# Mutating an antibody Fv against a Glaciibacter flavus tautomerase family protein

The target was a tautomerase family protein from Glaciibacter flavus, possibly one domain of it. The site was mostly helical, with a charge-rich stretch beside one mixing small hydrophobic and polar residues.

Target sequence: MPFVNIWMREGKTPEHKKAVSDAVYEAMREVLKVTEDDRFHQIHDQPAENMIQDPVYAGVPRSGDSVFIQLYFTKRPTEMKLRLFEAIVANLQHLASVGPDDVYINALEPDPVNWWISGREVDPKTGFDKRMADAAAEAQ

Starting Fv: VH: EVQLVESGGGLVQPGGSLRLSCSASGFSITYDYMHWVRQVPGKGLVWISFTKYDNKNKAYADSVRGRFIISRDNAKNTLYLEMNNLRGEDTAVYYCARLGSKDDDWGQGTLVTVSS VL: DIQLTQSPDSLAVSLGERATINCKSSQSFLDKNTNKYGPNWYQQRPGQPPRLLIHWTSERQSGVPDRFSGSGFGTDFTLTITSLQAEDVAIYYCQQLNLKGVTFGQGTKLEIK

A model of the two together, with the target as the first chain:
Amino acid sequence: MPFVNIWMREGKTPEHKKAVSDAVYEAMREVLKVTEDDRFHQIHDQPAENMIQDPVYAGVPRSGDSVFIQLYFTKRPTEMKLRLFEAIVANLQHLASVGPDDVYINALEPDPVNWWISGREVDPKTGFDKRMADAAAEAQ
Amino acid sequence: EVQLVESGGGLVQPGGSLRLSCSASGFSITYDYMHWVRQVPGKGLVWISFTKYDNKNKAYADSVRGRFIISRDNAKNTLYLEMNNLRGEDTAVYYCARLGSKDDDWGQGTLVTVSS
Amino acid sequence: DIQLTQSPDSLAVSLGERATINCKSSQSFLDKNTNKYGPNWYQQRPGQPPRLLIHWTSERQSGVPDRFSGSGFGTDFTLTITSLQAEDVAIYYCQQLNLKGVTFGQGTKLEIK
């Protein structure tokens, strides 16, 4: 049930945008163990004039193809999040031709009580939606 | 300046083993899928293997699965290919590559010859 | 494993004319439950490493001339080169790349007639 917002330059094909979403989702599957059918992604493509960025950050040149990613999930250990960021960056380069210097990621970790998903709350103790576990068990 | 430099090729008898290395400079391999691709002289490109951003997540072409082992050392910025039980059909130029980037990066290749 | 079969194996085309190269996949790229995307196209000039021309069926890479275009659907894909130039003499590969692996077509050699 993680939420993902992605901001990028307009003019990319639907397949390219799918590749960007897949890069993030599959990193979350590998590292956060997000299950199948648990994708909540929005892609916000922007014209050049709506992406206002300095040409260099801390000595690192920036292209016009920066990708900004906001991730929302319940709290995770620091090492798991670092692995997640590395996986996202690698997958974006591999699938979507986004260089690592063009990726910006921010993770927000709302407490379990701050989630409402498809008509009900998330389990305040576990931080997961019990319906996802029950659906997976029945499909087996 | 990005460079990939392969080494370790040579002549080997059928059933033998070789270990290829690829030194990367100008970028860190830590954030990249790194690949081995081979090309029989005068023939097309054939993908062999990749390793993701770590030394645990790997994929292989069916023709080499179980015989070849890809690995990486991110601290040394180096990619490896251990080739075991070599056969005549493994004779090729072996390239180290970073695929899927805006500008793919390829090494110069190292020749492996499997012959009696 | 996915297989990519190109046709023809080679072709000769006059300068300024159109070249068409086909790529057929053993599996449909319409399956939304996998990380399969329409094929990439590569150019390999003699003595040079391959160069990526087109991503995801039809998206030209930066610096690739407008005379190169890709199209296709399902299992059948095409690279078209209009107004052929001398520097376009190369071997062309279709390629599929996903999270499970990479496949190249066998290649198509393009020559000037």
């Amino acid at each position: 049930m993680p939420f993902v917002n992605i901001w990028m330059r307009e003019g990319k094909t639907p397949e390219h945008k799918k590749a960007v979403s897949d890069a993030v989702y599959e990193a979350m599957r590998e590292v956060l163990k997000v299950t199948e059918d648990d994708r909540f992604h929005q892609i916000h493509d922007q014209p050049a004039e709506n992406m206002i960025q300095d040409p260099v950050y801390a000595g690192v040149p920036r292209s016009g193809d920066s990708v900004f990613i906001q991730l929302y999930f319940t709290k995770r250990p620091t090492e798991m999040k670092l692995r997640l960021f590395e996986a996202i960056v690698a997958n974006l380069q591999h699938l979507a031709s986004v260089g690592p210097d063009d990726v910006y990621i921010n993770a927000l970790e709302p407490d379990p009580v701050n989630w409402w998903i498809s008509g009900r709350e998330v389990d305040p103790k576990t931080g997961f939606d019990k319906r996802m576990a029950d659906a997976a068990a029945e499909a087996q | 300046e990005v460079q990939l430099v392969e080494s370790g090729g040579g002549l080997v008898q059928p059933g033998g083993s070789l270990r290829l290395s690829c030194s990367a400079s100008g970028f860190s391999i830590t954030y990249d899928y790194m690949h081995w691709v081979r090309q029989v002289p005068g023939k097309g490109l054939v993908w062999i293997s990749f390793t993701k951003y770590d030394n645990k997540n790997k994929a292989y072409a069916d023709s080499v699965r179980g015989r070849f082992i890809i690995s990486r050392d991110n601290a040394k910025n180096t990619l490896y290919l251990e080739m075991n039980n070599l056969r005549g059909e493994d004779t090729a130029v072996y390239y180290c590559a970073r695929l899927g980037s805006k500008d793919d990066d390829w090494g110069q290749g190292t020749l492996v010859t499997v012959s009696s | 494993d996915i297989q990519l079969t190109q046709s023809p194996d080679s072709l000769a085309v006059s300068l300024g004319e159109r070249a068409t190269i086909n790529c057929k996949s053993s599996q449909s790229f319409l399956d939304k439950n996998t990380n399969k995307y329409g094929p990439n196209w590569y150019q390999q000039r003699p003595g040079q490493p391959p160069r990526l021309l087109i991503h995801w069926t039809s998206e030209r890479q930066s610096g690739v001339p407008d005379r190169f275009s890709g199209s296709g659907f399902g299992t059948d894909f095409t690279l078209t080169i209009t107004s052929l130039q001398a520097e376009d003499v190369a071997i062309y590969y279709c390629q599929q790349l996903n999270l499970k692996g990479v496949t190249f077509g066998q290649g198509t050699k393009l020559e000037i007639k």

All structures and binding effects here came from prediction, not from laboratory tests. Numbering runs sequentially along each chain. Each step mutated the best design so far, called the reference, and was compared with it.

## 1. Light-chain G38K

The predicted consequence of G38K, in CDR-L1, was preserved binding. Glycine's backbone had hydrogen-bonded to target E15, whereas lysine found no steady partner, despite its complementary charge. Nearby contacts with target K18 and T13 also went, apparently at little cost. The reference stayed.

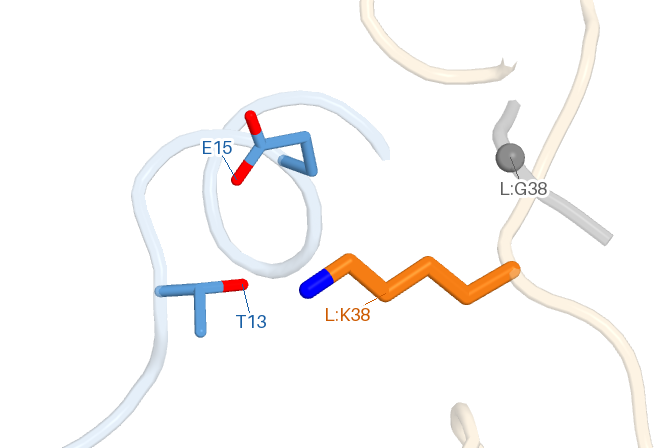
Light-chain G38K near target T13 and E15, with the old side chain gray, the new one orange and target residues blue. Each close-up shows one of several predicted models, with close polar atoms joined by dashes; a bond that most other predictions lack is treated as absent in the text.

## 2. Heavy-chain Y31V and G100Y

Following Y31V in CDR-H1 and G100Y in CDR-H3, the modelled complex showed essentially unchanged binding. Valine kept tyrosine's packing on target E86 and V89, reached P100 and made a backbone hydrogen bond to Q93. The new tyrosine traded glycine's bonds to target S97 for packing on Q93, V98 and G99 and a bond to the G99 backbone. Gains and losses may have cancelled, and neither mutation was kept.

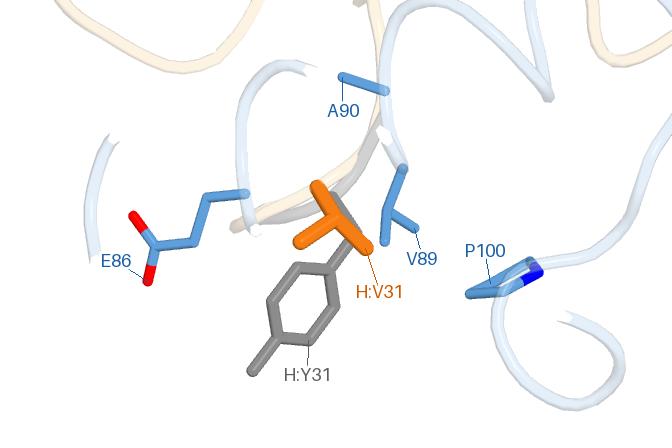
Heavy-chain Y31V with target E86, V89, A90 and P100.

## 3. Light-chain G38V

Against the reference, G38V was predicted to be about equivalent. Like lysine, valine lost the backbone bond to target E15 and made no lasting contact, while light-chain E59 gained a salt bridge to target K12. With charged and branched residues both tolerated, this position seemed to contribute little. Glycine stayed.

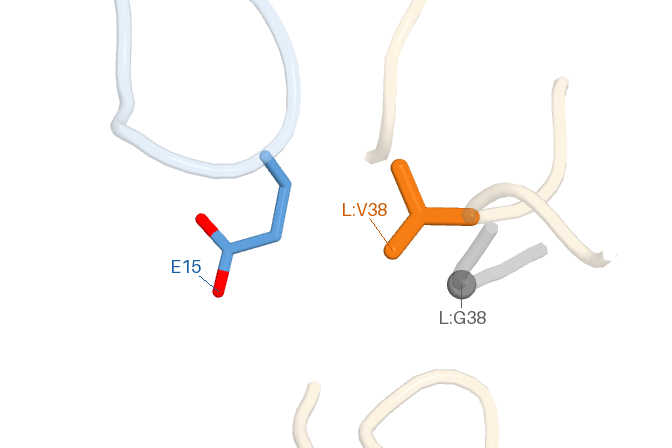
Light-chain G38V beside target E15.

## 4. Heavy-chain F50Y

F50Y, in CDR-H2, weakened predicted binding. Phenylalanine had packed on target H94, but tyrosine held no steady contact. The added hydroxyl may have crowded the spot or lacked a hydrogen-bond partner, displacing the ring. The mutation was dropped.

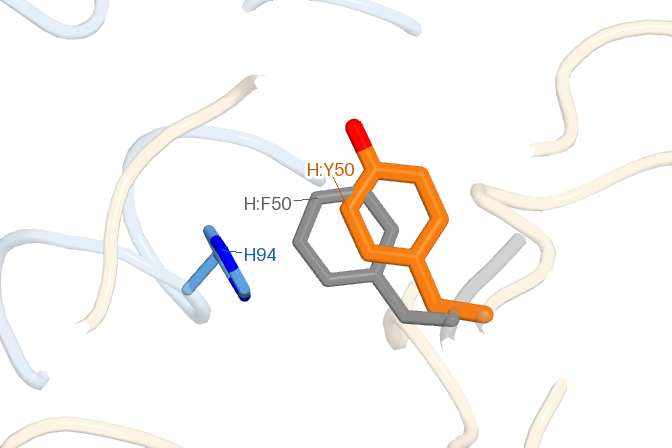
Heavy-chain F50Y beside target H94.

## 5. Heavy-chain D32Q

After D32Q, in CDR-H1, the complex showed improved predicted binding. Aspartate had packed on and hydrogen-bonded to target Q93. Glutamine gave up that bond but packed on both Q93 and P100, and heavy-chain Y53 gained packing on target E86. A longer, neutral side chain plausibly suited this uncharged patch better than a carboxylate, which is costly to strip of water. This became the reference.

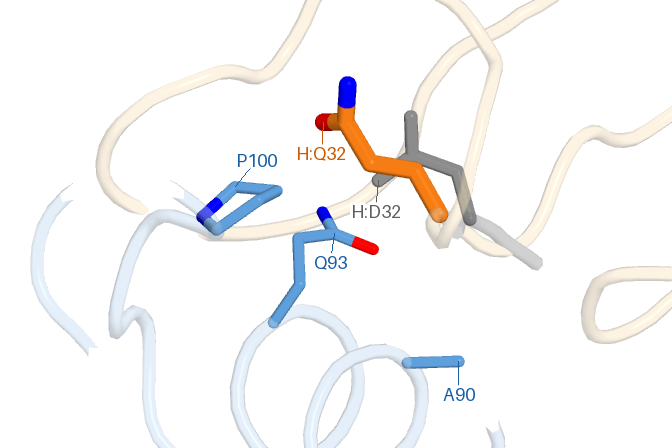
Heavy-chain D32Q with target A90, Q93 and P100.

## 6. Heavy-chain Y33F and R98H

Y33F in CDR-H1 with R98H in CDR-H3 was predicted to bind more strongly than the reference. Phenylalanine kept the packing on target A90 and H94 but lost the hydrogen bonds to N91 and Q93. Residue 98 only grazed Q93, as either arginine or histidine.

Elsewhere in CDR-H3, the L99 backbone switched its bond from target Q93 to H94, K102 bonded to target H16, and D103 to Q93. That resettling may explain the gain, though neither mutation could be credited alone. Both were carried forward.

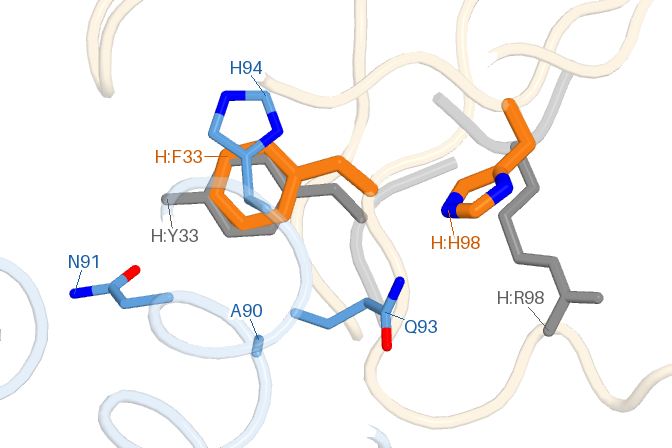
Heavy-chain Y33F and R98H with target A90, N91, Q93 and H94.

## 7. Heavy-chain S101D and light-chain K32V

The computed consequence of S101D in CDR-H3 and K32V in CDR-L1 was greatly weakened binding. Serine had nestled against target L95 and hydrogen-bonded to the H94 and L95 backbones, whereas aspartate only packed on Q93. Valine gained contacts with target K18 where lysine had none.

Heavy-chain L99 and K102 also lost their bonds to target H94 and H16. A charge forced into serine's snug position was the likelier culprit, but it was not tested separately. Both mutations were discarded.

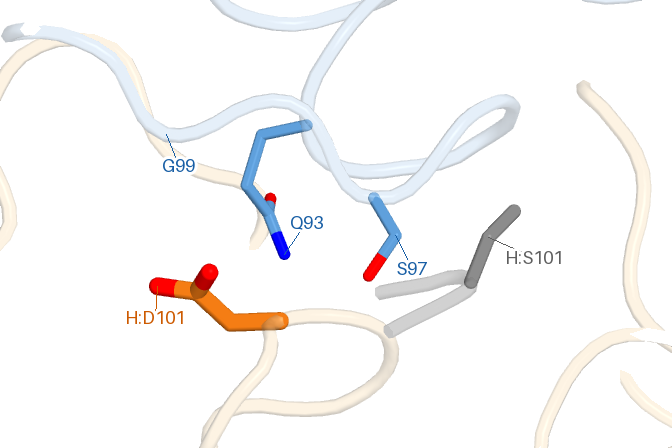
Heavy-chain S101D with target Q93, S97 and G99, the old binder laid onto the new pose.

## 8. Light-chain N35G

Following N35G, in CDR-L1, modelled binding was about the same. Asparagine had packed on and hydrogen-bonded to target E26, and glycine did neither. Exposed hydrogen bonds often add little because water can replace them, which may have applied here. The reference was retained.

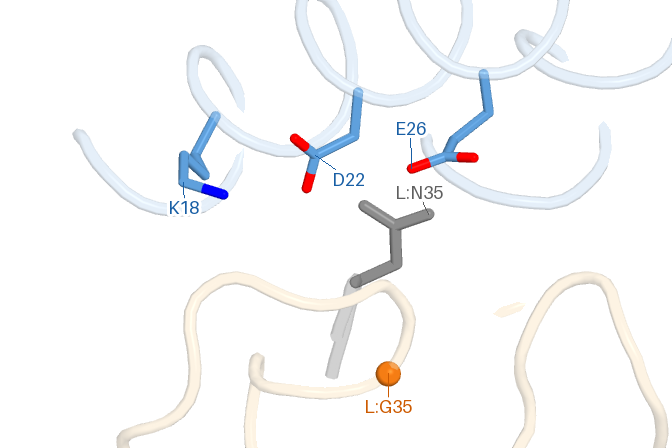
Light-chain N35G near target K18, D22 and E26.

## 9. Heavy-chain F33L and D103N

Compared with the reference, F33L with D103N, in CDR-H3, gave far weaker predicted binding. Phenylalanine had lain on target A90 and H94, and aspartate had bonded to Q93 and S97. The mutant could not be placed confidently, so its contacts offered no explanation. Losing the flat ring, the charged hydrogen-bond acceptor or both could have been responsible. Neither mutation was kept.

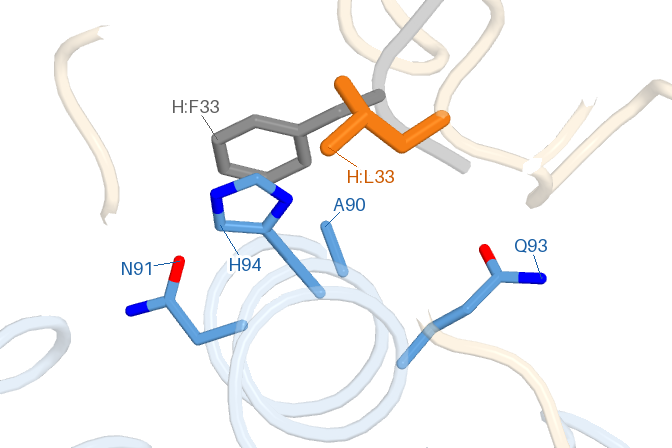
Heavy-chain F33L with target A90, N91, Q93 and H94.

## 10. Light-chain N35L and Y37R

N35L and Y37R, both in CDR-L1, weakened binding in the prediction. Leucine left target E26 and only brushed E15. Tyrosine had covered target K18, A19 and D22 while hydrogen-bonding to D22; arginine formed a salt bridge with D22 but packed only on A19. Since step 8 showed N35 was expendable, the lost ring was the stronger suspect, although leucine might have done its own harm. The pair was rejected.

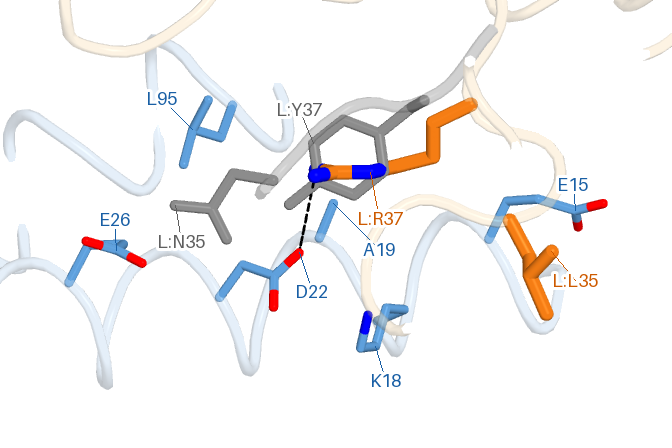
Light-chain Y37R and N35L with target E15, K18, A19, D22, E26 and L95.

## 11. Heavy-chain L99I

With L99I, in CDR-H3, the complex showed virtually unchanged predicted binding. Both residues bonded to target H94 through the backbone, so the similar side chain probably made little difference. Leucine stayed.

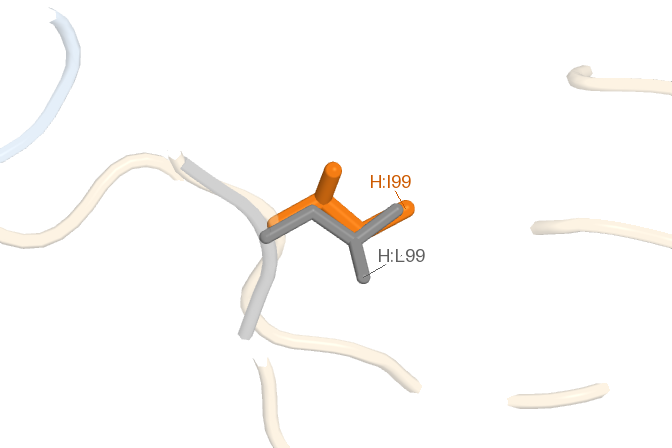
Heavy-chain L99I, with no target residue close enough to be drawn.

## 12. Heavy-chain F33Y and light-chain W56E

F33Y with W56E, in CDR-L2, came out weaker than the reference in predicted binding. Tyrosine kept the ring packing and restored the bonds to target N91 and Q93, while heavy-chain L99 and D103 lost theirs to H94 and Q93. Tryptophan had spread across target E15, H16 and A19, but glutamate hardly reached E15. Shedding that broad surface and placing acid near acid plausibly hurt, though the reversion may have contributed. Neither was adopted.

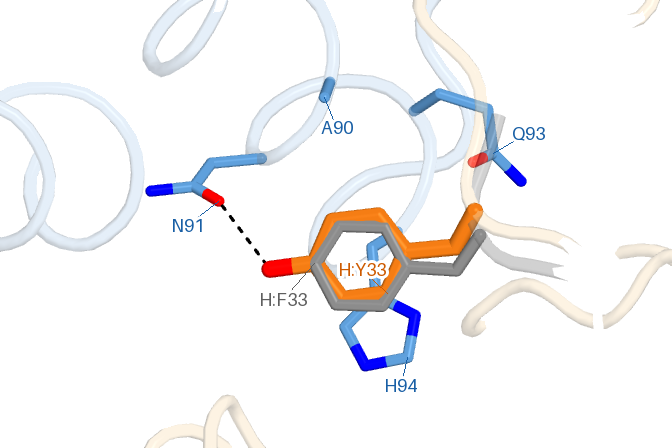
Heavy-chain F33Y with target A90, N91, Q93 and H94.

## 13. Heavy-chain Y53V

The expected consequence of Y53V, in CDR-H2, was weakened binding. Tyrosine had spanned target E86, A87 and A90, while valine reached only A90. Alanines leave a shallow helix face that a large ring can cover, and valine was probably too short. Tyrosine stayed.

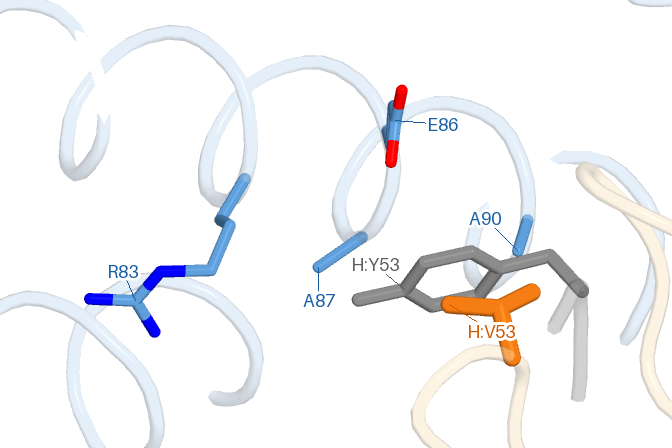
Heavy-chain Y53V with target R83, E86, A87 and A90.

## 14. Heavy-chain F33Y and light-chain Y37K

Following F33Y and Y37K, the modelled complex showed severely impaired binding. The restored heavy-chain tyrosine again packed on target A90 and H94 and bonded to N91. Lysine packed on target E15 and A19 but lost the old ring's contacts with K18 and D22. Heavy-chain L99 and S101 also lost their bonds to the target's H94–L95 segment.

As in step 10, a positive charge seemed a poor substitute for the ring, though both steps included another mutation. The reference stood.

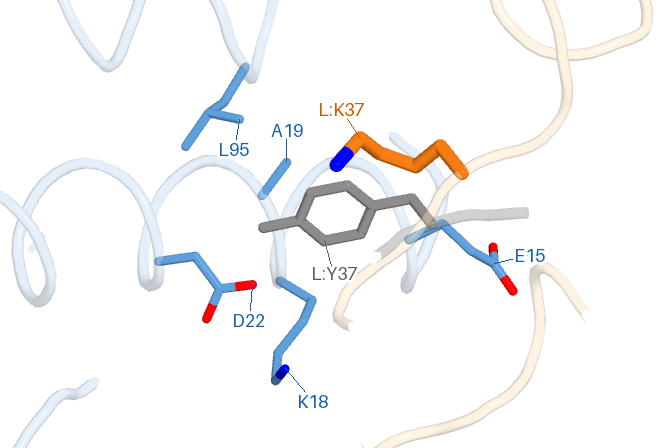
Light-chain Y37K with target E15, K18, A19, D22 and L95.

## 15. Heavy-chain Y31L

Relative to the reference, Y31L was predicted to bind more weakly. Leucine kept the packing on target E86 and V89 but missed P100, and heavy-chain K52 lost its salt bridge to target E30. Valine had reached P100 in step 2, in a different background, so coverage may have mattered more than aromaticity. The mutation was dropped.

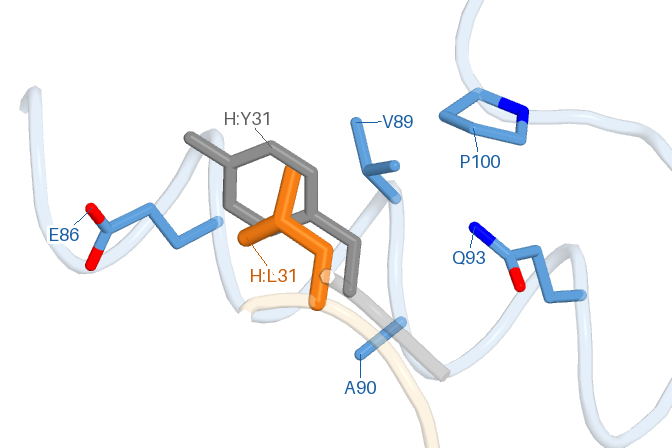
Heavy-chain Y31L with target E86, V89, A90, Q93 and P100.

## 16. Heavy-chain K102N

K102N, in CDR-H3, weakened predicted binding. Lysine had packed on target S97 and hydrogen-bonded to H16, linking the site's two stretches. Asparagine bonded only to S97, suggesting that lysine's reach or charge was useful. Lysine stayed.

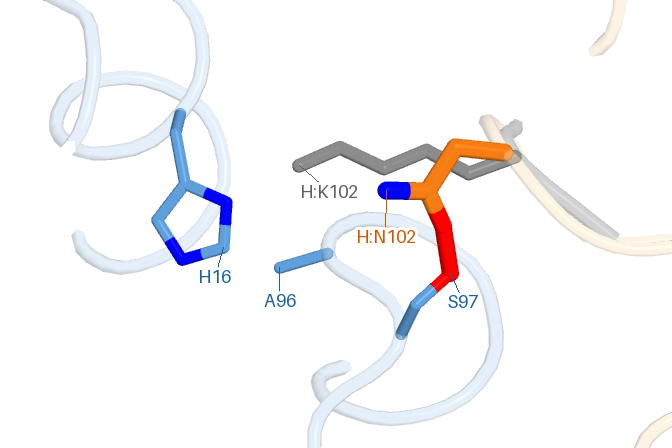
Heavy-chain K102N with target H16, A96 and S97.

## What this target wants from a binder

The best design came from step 6 and carried heavy-chain D32Q, Y33F and R98H. Its modelled interface was confident, and its predicted binding was far better than at the start.

Final Fv: VH: EVQLVESGGGLVQPGGSLRLSCSASGFSITYQFMHWVRQVPGKGLVWISFTKYDNKNKAYADSVRGRFIISRDNAKNTLYLEMNNLRGEDTAVYYCAHLGSKDDDWGQGTLVTVSS VL: DIQLTQSPDSLAVSLGERATINCKSSQSFLDKNTNKYGPNWYQQRPGQPPRLLIHWTSERQSGVPDRFSGSGFGTDFTLTITSLQAEDVAIYYCQQLNLKGVTFGQGTKLEIK

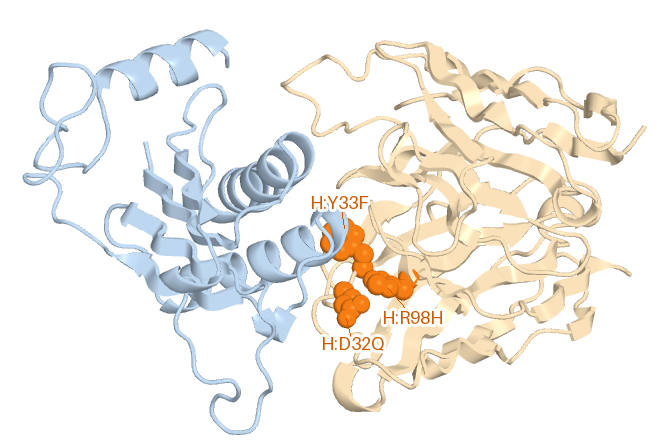
The whole final complex, with the target pale blue, the binder pale orange and side chains differing from the start as orange spheres.

The predictions favored broad rings over the helices: heavy-chain Y31 on target E86, V89 and P100, and Y53 on E86, A87 and A90. Paired mutations suggested the same for heavy-chain F33 on target A90 and H94, light-chain Y37 on target K18, A19 and D22, and light-chain W56 on target E15, H16 and A19.

Around target Q93 to S97, they favored neutral heavy-chain Q32 and long, basic K102, with less direct support for small S101 and acidic D103. Light-chain 35 and 38 and heavy-chain 99 tolerated the replacements tried alone.

The predictions argued against shrinking heavy-chain Y53, putting leucine at heavy-chain 31 or adding a hydroxyl to heavy-chain F50. More tentatively, they disfavored an acid at heavy-chain 101 and trading the light-chain rings for charges, even where a salt bridge formed.